The starting design is a nanobody directed at a DUF951 domain-containing protein from a Chloroflexota bacterium. All structures and binding effects described here are model predictions, and experiments might tell a different story.

Target sequence: MPHESRKDRRRDLPKDRPKDREVVPFEVGDTVVLRKPHPCGSSEWKVYRIGADIGLLCSGCRRRVMLERPIVQRRMKSRTPVKS

Starting nanobody: EVQLVESGGGLVQAGDSLRLSCTASGRTSSIYNVAWFRQAPGKEREFVSVIRLRSGFTDYADSVRGRFSISADSAKNTVYLQMNSLKPEDTAVYYCAVGLSSFLYDEPGPSEYDHWGQGTQVTVSS

Predicted complex (target, then binder):
């Protein structure tokens, strides 16, 4: 029985009516492909930080960026969970 | 279509404090990051500090960490750089820059910013 812990969301706040996307359980080490490529030409990123901002390491040029979680979820084409 | 006005520069003595201001106007809703850079004579423009307006995340160049503090007043569309314990090495033109990209790079360079202020001179005498 898989029992994955979810990222903590503030359940006591009213959720707004606009589109809420499902919470994506990002983990450090995940590979994320974004729909729009980085200026270096790569669209592939490795997650290095979790929080309100997601830290992403570009696979092409190795630059580190932070991108707000809702934007990552909106722009994400795919996510490959980290391998053990 | 974003305009930036810096103020607060001047001539001070080593050990003094100074507060710089950067006020944005125009399409300010598209601003994600506000940074301070500085350029000393004969040197390239270097990163000083950044604030991400929505999350409040801040970062600093190692040379100023612990002495400088960046903050924002969103109601006034203004970002401040509080500079304490000033040294002659801090002498430079200080520039405010805004990033319209949601990306915030580690150790950002000038090419990662979209609009710049005119600069304000800070001179620290020994």
């Amino acid at each position: 029985m898989p029992h994955e812990s979810r990222k903590d969301r503030r359940r006591d706040l009213p959720k707004d009516r606009p589109k809420d996307r499902e919470v994506v359980p990002f983990e450090v080490g995940d590979t994320v492909v974004l729909r729009k490529p980085h200026p270096c030409g790569s669209s592939e990123w490795k997650v290095y930080r979790i929080g309100a901002d997601i830290g992403l390491l570009c696979s092409g040029c190795r630059r580190r960026v932070m991108l707000e979680r809702p934007i990552v979820q909106r722009r994400m084409k795919s996510r490959t969970p980290v391998k053990s | 279509e974003v305009q930036l006005v810096e103020s607060g520069g001047g001539l001070v003595q080593a050990g003094d404090s100074l507060r710089l201001s950067c006020t944005a106007s125009g399409r300010t809703s598209s601003i994600y990051n506000v940074a301070w850079f500085r350029q000393a004579p004969g040197k390239e423009r270097e990163f000083v500090s950044v604030i991400r307006l929505r999350s409040g995340f801040t970062d600093y160049a190692d040379s100023v960490r612990g002495r400088f503090s960046i903050s924002a007043d969103s109601a006034k569309n203004t970002v401040y750089l509080q500079m304490n314990s000033l040294k002659p090495e801090d002498t430079a033109v200080y520039y405010c820059a805004v990033g319209l990209s949601s990306f915030l790079y580690d150790e950002p360079g000038p090419s990662e910013y979209d609009h710049w202020g005119q600069g304000t001179q800070v001179t620290v005498s020994s």

Residues are numbered sequentially along each chain, without an antibody numbering scheme. The nanobody's CDR3 loop lies along a target strand, with binder Leu104 and Asp106 making backbone hydrogen bonds to target Met66 and Arg64. From CDR2, binder Arg52 and Arg54 reach the acidic target residues Asp53 and Glu68. Each variant carries mutations in the nanobody and is compared with the baseline, the best design up to that point.

Problem: Binder Ser102, in CDR3, hydrogen-bonds to Arg75 on a target helix. What does S102M do?

Solution: Predicted affinity is about the same, and the baseline stays. Methionine rests against target Leu67, Ile71 and Arg75, so the added nonpolar contact may simply offset the lost hydrogen bond.

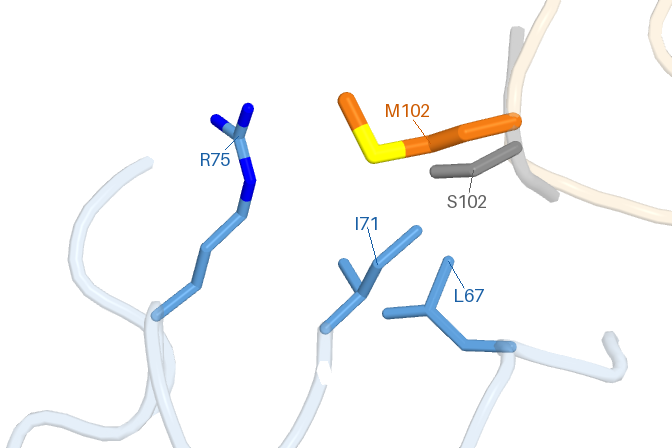
S102M beside target Leu67, Ile71 and Arg75, with the old side chain gray, the new one orange and target residues blue. The close-ups each come from a single predicted structure, whose polar contacts are dashed; the description keeps to bonds found in a majority of the models.

Problem: Binder Phe57, in CDR2, leans on target Met66. How does F57A fare?

Solution: Predicted affinity falls, and the mutation is dropped. The variant cannot be placed reliably on the target. The ring may steady the binding arrangement, directly or by supporting its neighbours.

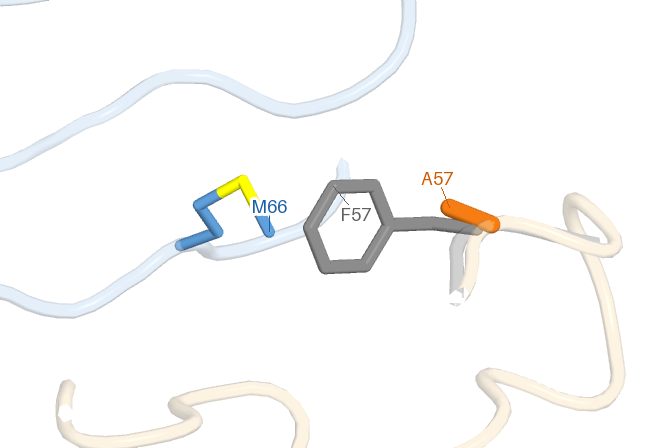
F57A laid onto the baseline's pose, near target Met66.

Problem: Binder Glu107 and Gly109, in CDR3, only graze target Arg63. What follows from E107R with G109Y?

Solution: Predicted affinity rises, and this variant becomes the baseline. Arg107 hydrogen-bonds through its backbone to target Arg63, while Tyr109 lies against the same residue. Aromatic rings often pair well with arginine, but neither mutation can be credited alone.

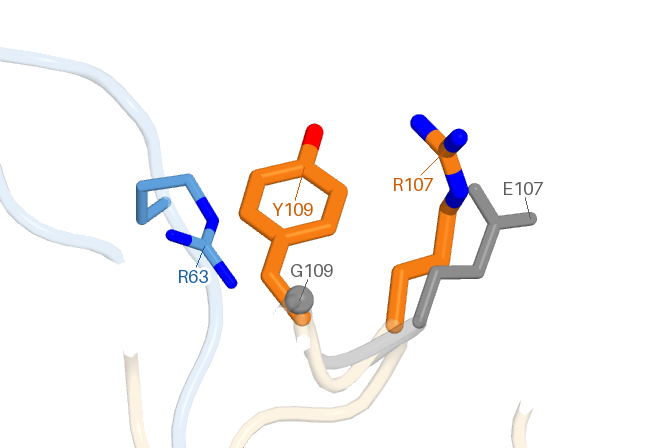
E107R and G109Y around target Arg63.

Problem: In this baseline, binder Phe57 still touches target Met66. What does F57A do here?

Solution: Predicted affinity falls sharply, so phenylalanine stays. Again no dependable pose emerges, suggesting that the CDR3 changes cannot make up for the missing ring.

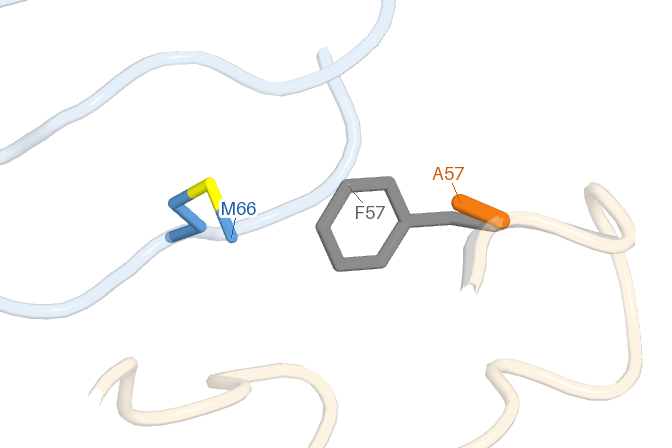
F57A overlaid on the updated baseline's pose, with target Met66.

Problem: Binder Glu112, in CDR3, forms a salt bridge with target Arg63. What happens when E112D shortens it by one carbon?

Solution: Predicted affinity is higher, and the mutation is carried forward. Asp112 keeps the bridge. Elsewhere, binder Arg52 gains a salt bridge to target Glu68, although binder Arg54 comes near the like-charged target Arg74. The shorter acid may seat the nanobody more favorably overall.

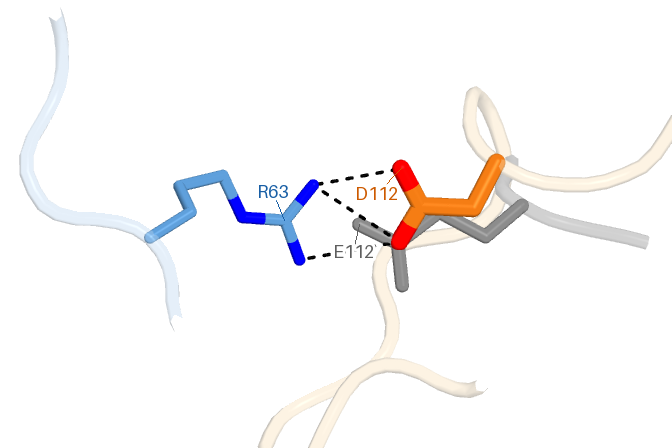
E112D next to target Arg63.

Problem: Binder Arg52 forms salt bridges with target Asp53 and Glu68, while binder Pro108, in CDR3, just brushes target Arg63. What comes of R52L with P108L?

Solution: Predicted affinity is much lower, and both mutations are discarded. The model finds no trustworthy placement. Leucine cannot pair with the target's acids, a plausible cause, but replacing the rigid proline could also disturb CDR3.

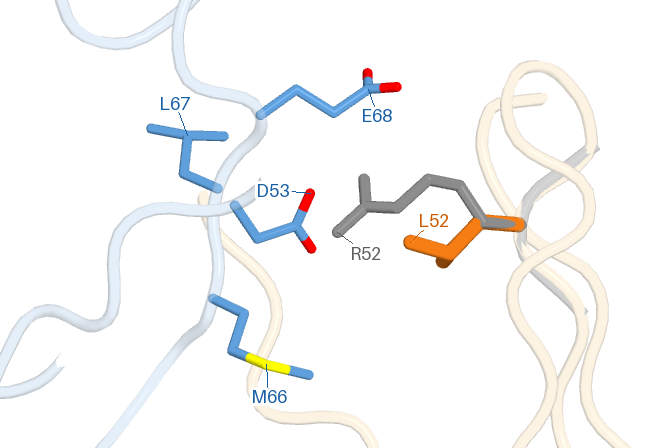
R52L laid onto the baseline's pose, among target Asp53, Met66, Leu67 and Glu68.

Problem: Binder Asp112 pairs with the positive charge of target Arg63. How does D112Y compare?

Solution: Predicted affinity falls steeply, so aspartate remains. Tyr112 hardly reaches target Arg63, binder Arg107 loses its backbone bond there, and binder Tyr105 no longer rests against target His38. New CDR2 contacts with target Asp53 do not compensate. The acid probably anchors this part of CDR3.

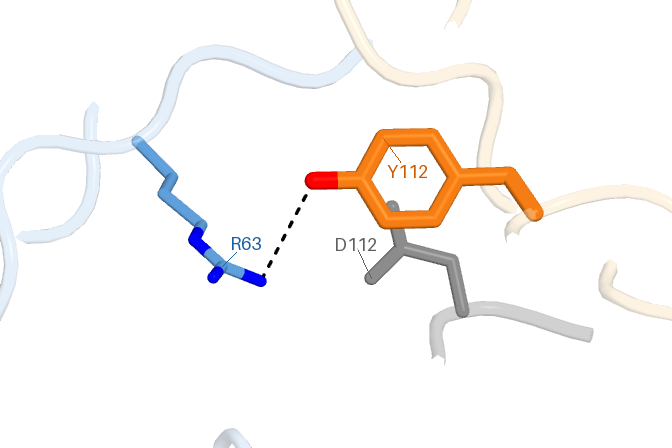
D112Y with target Arg63.

Problem: Binder Leu104 makes a backbone-to-backbone hydrogen bond with target Met66. What is the effect of L104E?

Solution: Predicted affinity is far lower, and the baseline holds. No reliable complex is modelled. Glutamate has the same backbone groups, so the likely trouble is its charged side chain beside a nonpolar methionine.

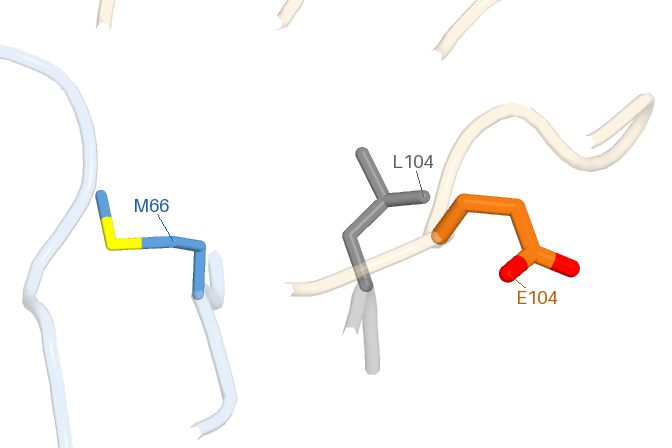
L104E near target Met66.

Problem: Binder Phe103, in CDR3, nestles among target Leu34, His38, Trp45, Val65 and Leu67. What does adding a hydroxyl with F103Y do?

Solution: Predicted affinity is essentially unchanged, and phenylalanine is retained. Tyrosine keeps these contacts except the one with target Leu34. This largely hydrophobic patch seems to accept either ring.

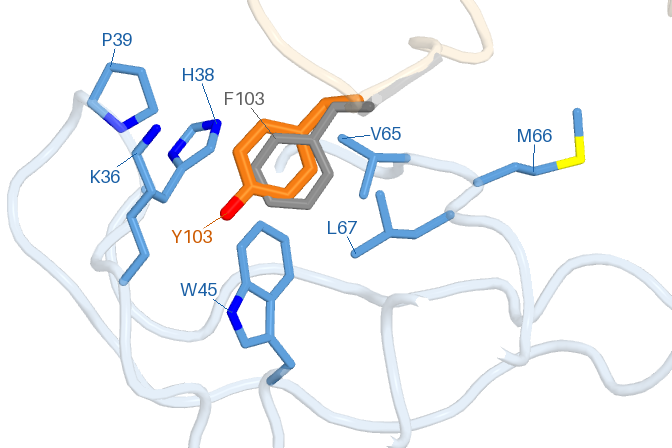
F103Y with surrounding target residues, including His38, Trp45, Val65 and Leu67.

Problem: Binder Tyr105 hydrogen-bonds to target His38 and lies against it, Arg63 and Val65. Binder Asp106 touches target Arg64 and pairs with its backbone. How do Y105V and D106Q fare together?

Solution: Predicted affinity falls a long way, and the pair is rejected. The pose becomes uncertain. Valine lacks tyrosine's reach and hydroxyl, which could matter, but this variant cannot separate the mutations.

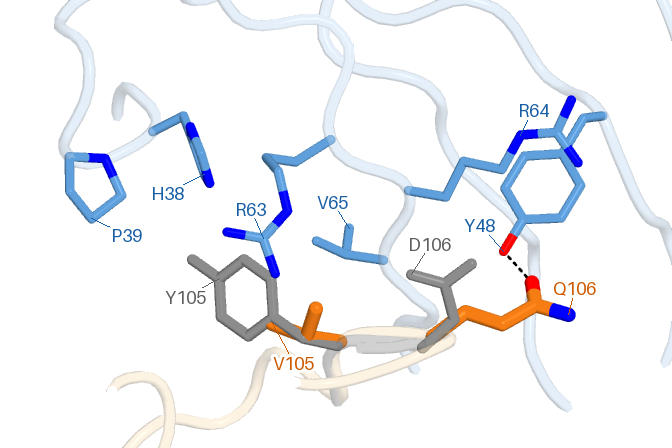
Y105V and D106Q with nearby target residues, including His38, Arg63, Arg64 and Val65.

Problem: With binder Asp106 still bonded to the backbone of target Arg64, what does D106Q do alone?

Solution: Predicted affinity holds level, leaving the baseline in place. Glutamine preserves both the backbone bond and the contact with target Arg64, so the negative charge appears dispensable. That points to Y105V as the main cause of the previous loss, although it is not tested alone.

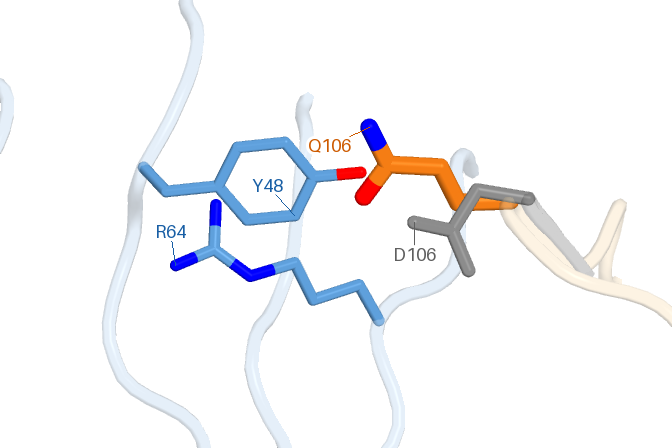
D106Q beside target Tyr48 and Arg64.

Problem: Binder Phe57 sits against target Met66. What happens with F57P?

Solution: Predicted affinity is lower, and the mutation is set aside. Proline makes no lasting target contact, and binder Arg54 moves away from target Arg74. Like alanine, proline lacks the aromatic bulk that may support this region, and it also constrains the backbone.

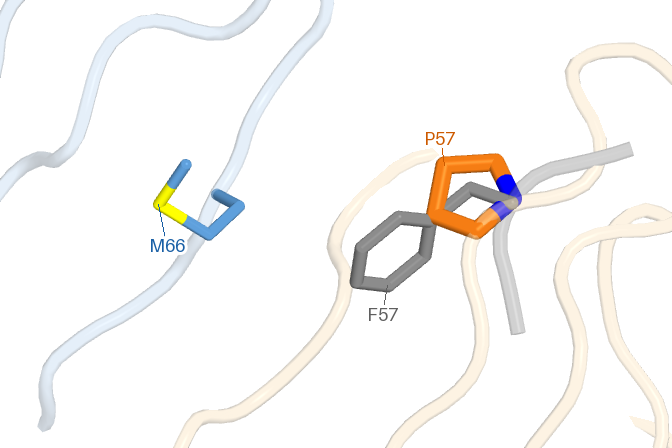
F57P near target Met66.

Problem: Binder Leu53, in CDR2, has no persistent contact with the target. What does L53W do?

Solution: Predicted affinity rises, giving a new baseline. Tryptophan also stays clear of the target, so direct contacts do not explain the gain. Binder Arg54 leaves target Arg74, perhaps easing repulsion, though the same separation accompanies F57P without a net benefit. Binder Phe57 also loses touch with target Met66, suggesting that its value goes beyond that contact.

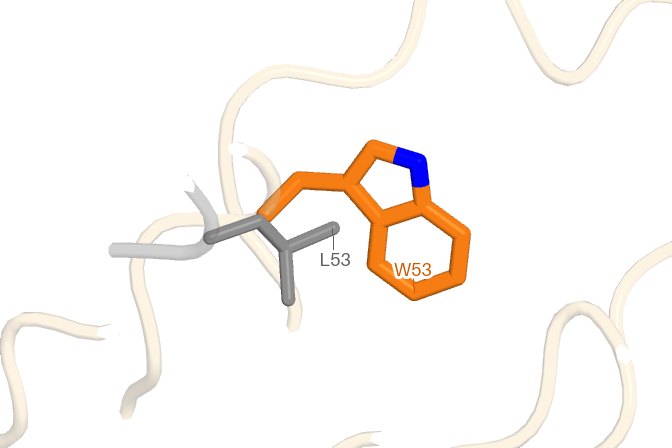
L53W, with no target residue close enough to be drawn.

Problem: Binder Arg52 bridges to target Asp53 and Glu68. How does R52S compare?

Solution: Predicted affinity falls, so arginine stays. Serine keeps no regular contact with the target. As with leucine, the likely shortcoming is the absence of a long, positive side chain able to reach both acids.

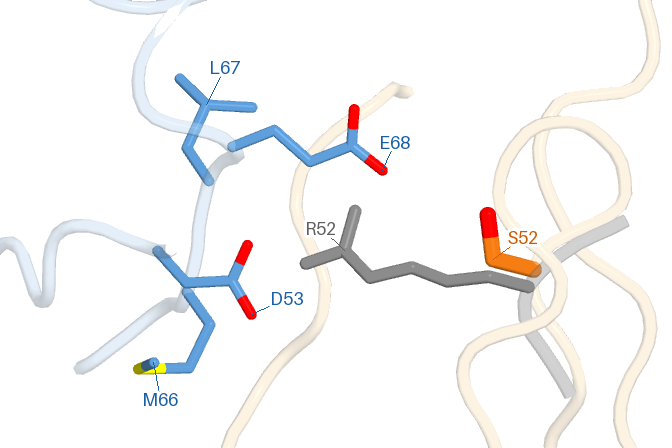
R52S with target Asp53, Met66, Leu67 and Glu68.

Problem: The ring of binder Phe103 spans target Leu34, His38, Trp45, Val65 and Leu67. What does F103I do?

Solution: Predicted affinity is lower, and the variant is not kept. Isoleucine touches only target Val65 and Leu67. Being hydrophobic seems insufficient here, since the broad rings of phenylalanine and tyrosine also reach target His38 and Trp45.

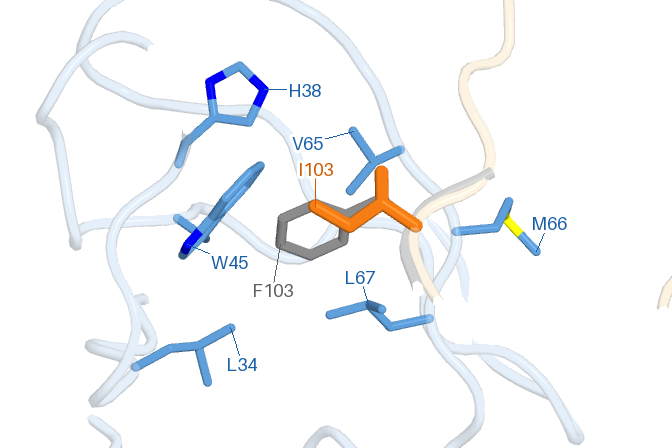
F103I among target Leu34, His38, Trp45, Val65, Met66 and Leu67.

Problem: Binder Phe103 occupies that patch, and binder Asp112 pairs with target Arg63. What results from combining F103I and D112Y?

Solution: Predicted affinity falls heavily, and the baseline is unchanged. The model cannot settle on a pose. Each mutation is unfavorable alone, and together they probably weaken separate anchors of CDR3.

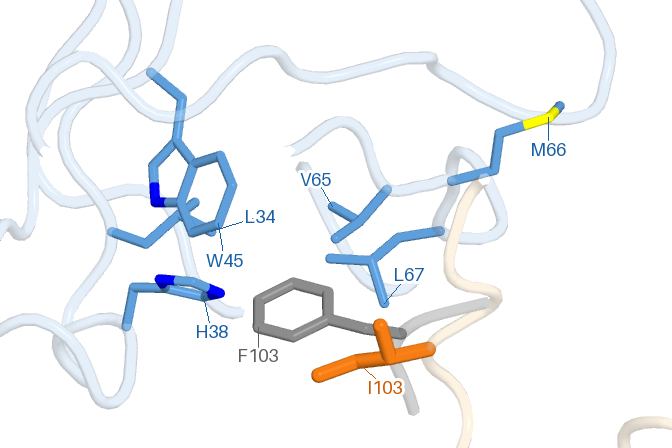
F103I in the combined variant, with target Leu34, His38, Trp45, Val65, Met66 and Leu67.

Problem: Binder Ser102 hydrogen-bonds to target Arg75. What happens when S102G removes its side chain?

Solution: Predicted affinity is higher, and this variant takes over as the baseline. Glycine only skims target Met66 and Leu67, but binder Tyr32, in CDR1, now meets target Ile71, and the backbone of binder Ser101 bonds to target Arg75. Binder Tyr105 gives up its close fit against target His38. Glycine's small size and flexibility may let its neighbours approach the helix.

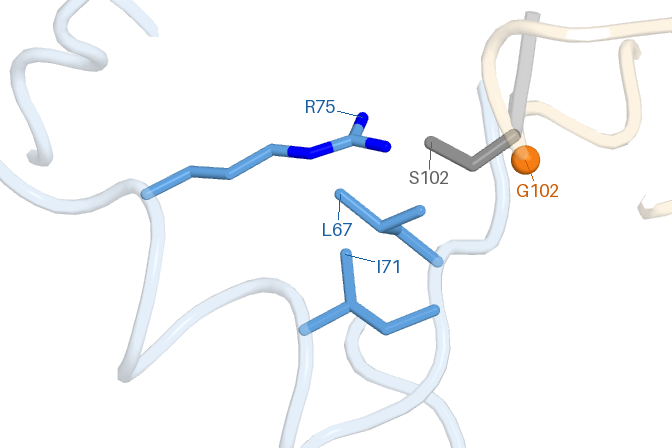
S102G near target Leu67, Ile71 and Arg75.

Problem: Binder Leu104 pairs its backbone with that of target Met66. What does L104F do?

Solution: Predicted affinity falls, and leucine is kept. Phenylalanine preserves that bond and adds side-chain contact with target Met66. However, binder Arg52 loses its bonds to target Glu68 and the Met66 backbone, and binder Asp106 loses its backbone pairing with target Arg64. The larger ring probably displaces its neighbours.

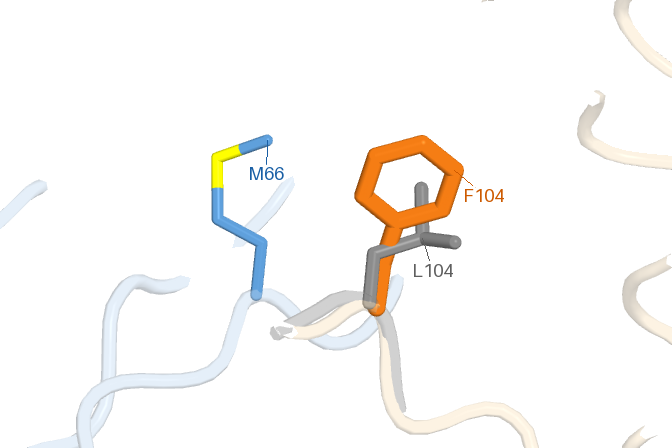
L104F against target Met66.

The best design overall carries L53W, S102G, E107R, G109Y and E112D. Its predicted affinity is much higher than that of the starting nanobody, and its interface is modelled with confidence.

Final nanobody: EVQLVESGGGLVQAGDSLRLSCTASGRTSSIYNVAWFRQAPGKEREFVSVIRWRSGFTDYADSVRGRFSISADSAKNTVYLQMNSLKPEDTAVYYCAVGLSGFLYDRPYPSDYDHWGQGTQVTVSS

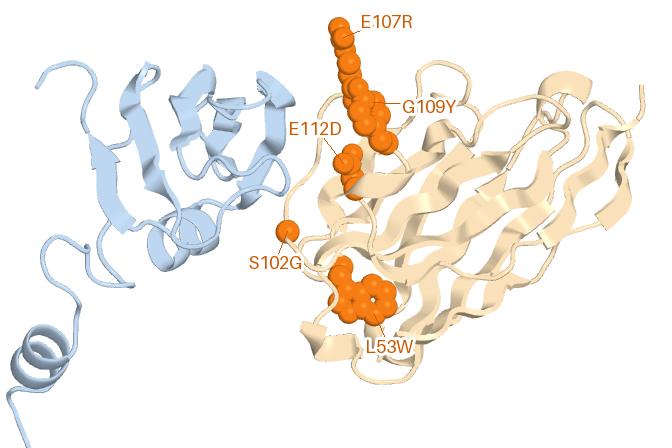
The whole final complex, with the target pale blue, the binder pale orange and side chains that differ from the start as orange spheres.

For this target, the predictions favor a CDR3 whose backbone pairs with target Met66 and Arg64 through binder positions 104 and 106. Position 104 suits leucine over a charged or bulkier residue, while 106 accepts aspartate or glutamine. Binder position 103 needs an aromatic ring for the patch around target Trp45, Val65 and Leu67, and binder Tyr105 appears important for reaching target His38. Target Arg63 is best met by a short acid at binder position 112, supported by the Arg107 and Tyr109 combination.

At the other side of the interface, the predictions favor binder Arg52 facing target Asp53 and Glu68, and glycine at binder position 102, with binder Tyr32 and Ser101 engaging the target helix. Binder Trp53 and Phe57 are preferred even without steady target contact. The changes to avoid are removing the charge at binder position 52 or 112, giving up the ring at 57, 103 or probably 105, and adding bulk that gains a local contact at the cost of the surrounding hydrogen bonds.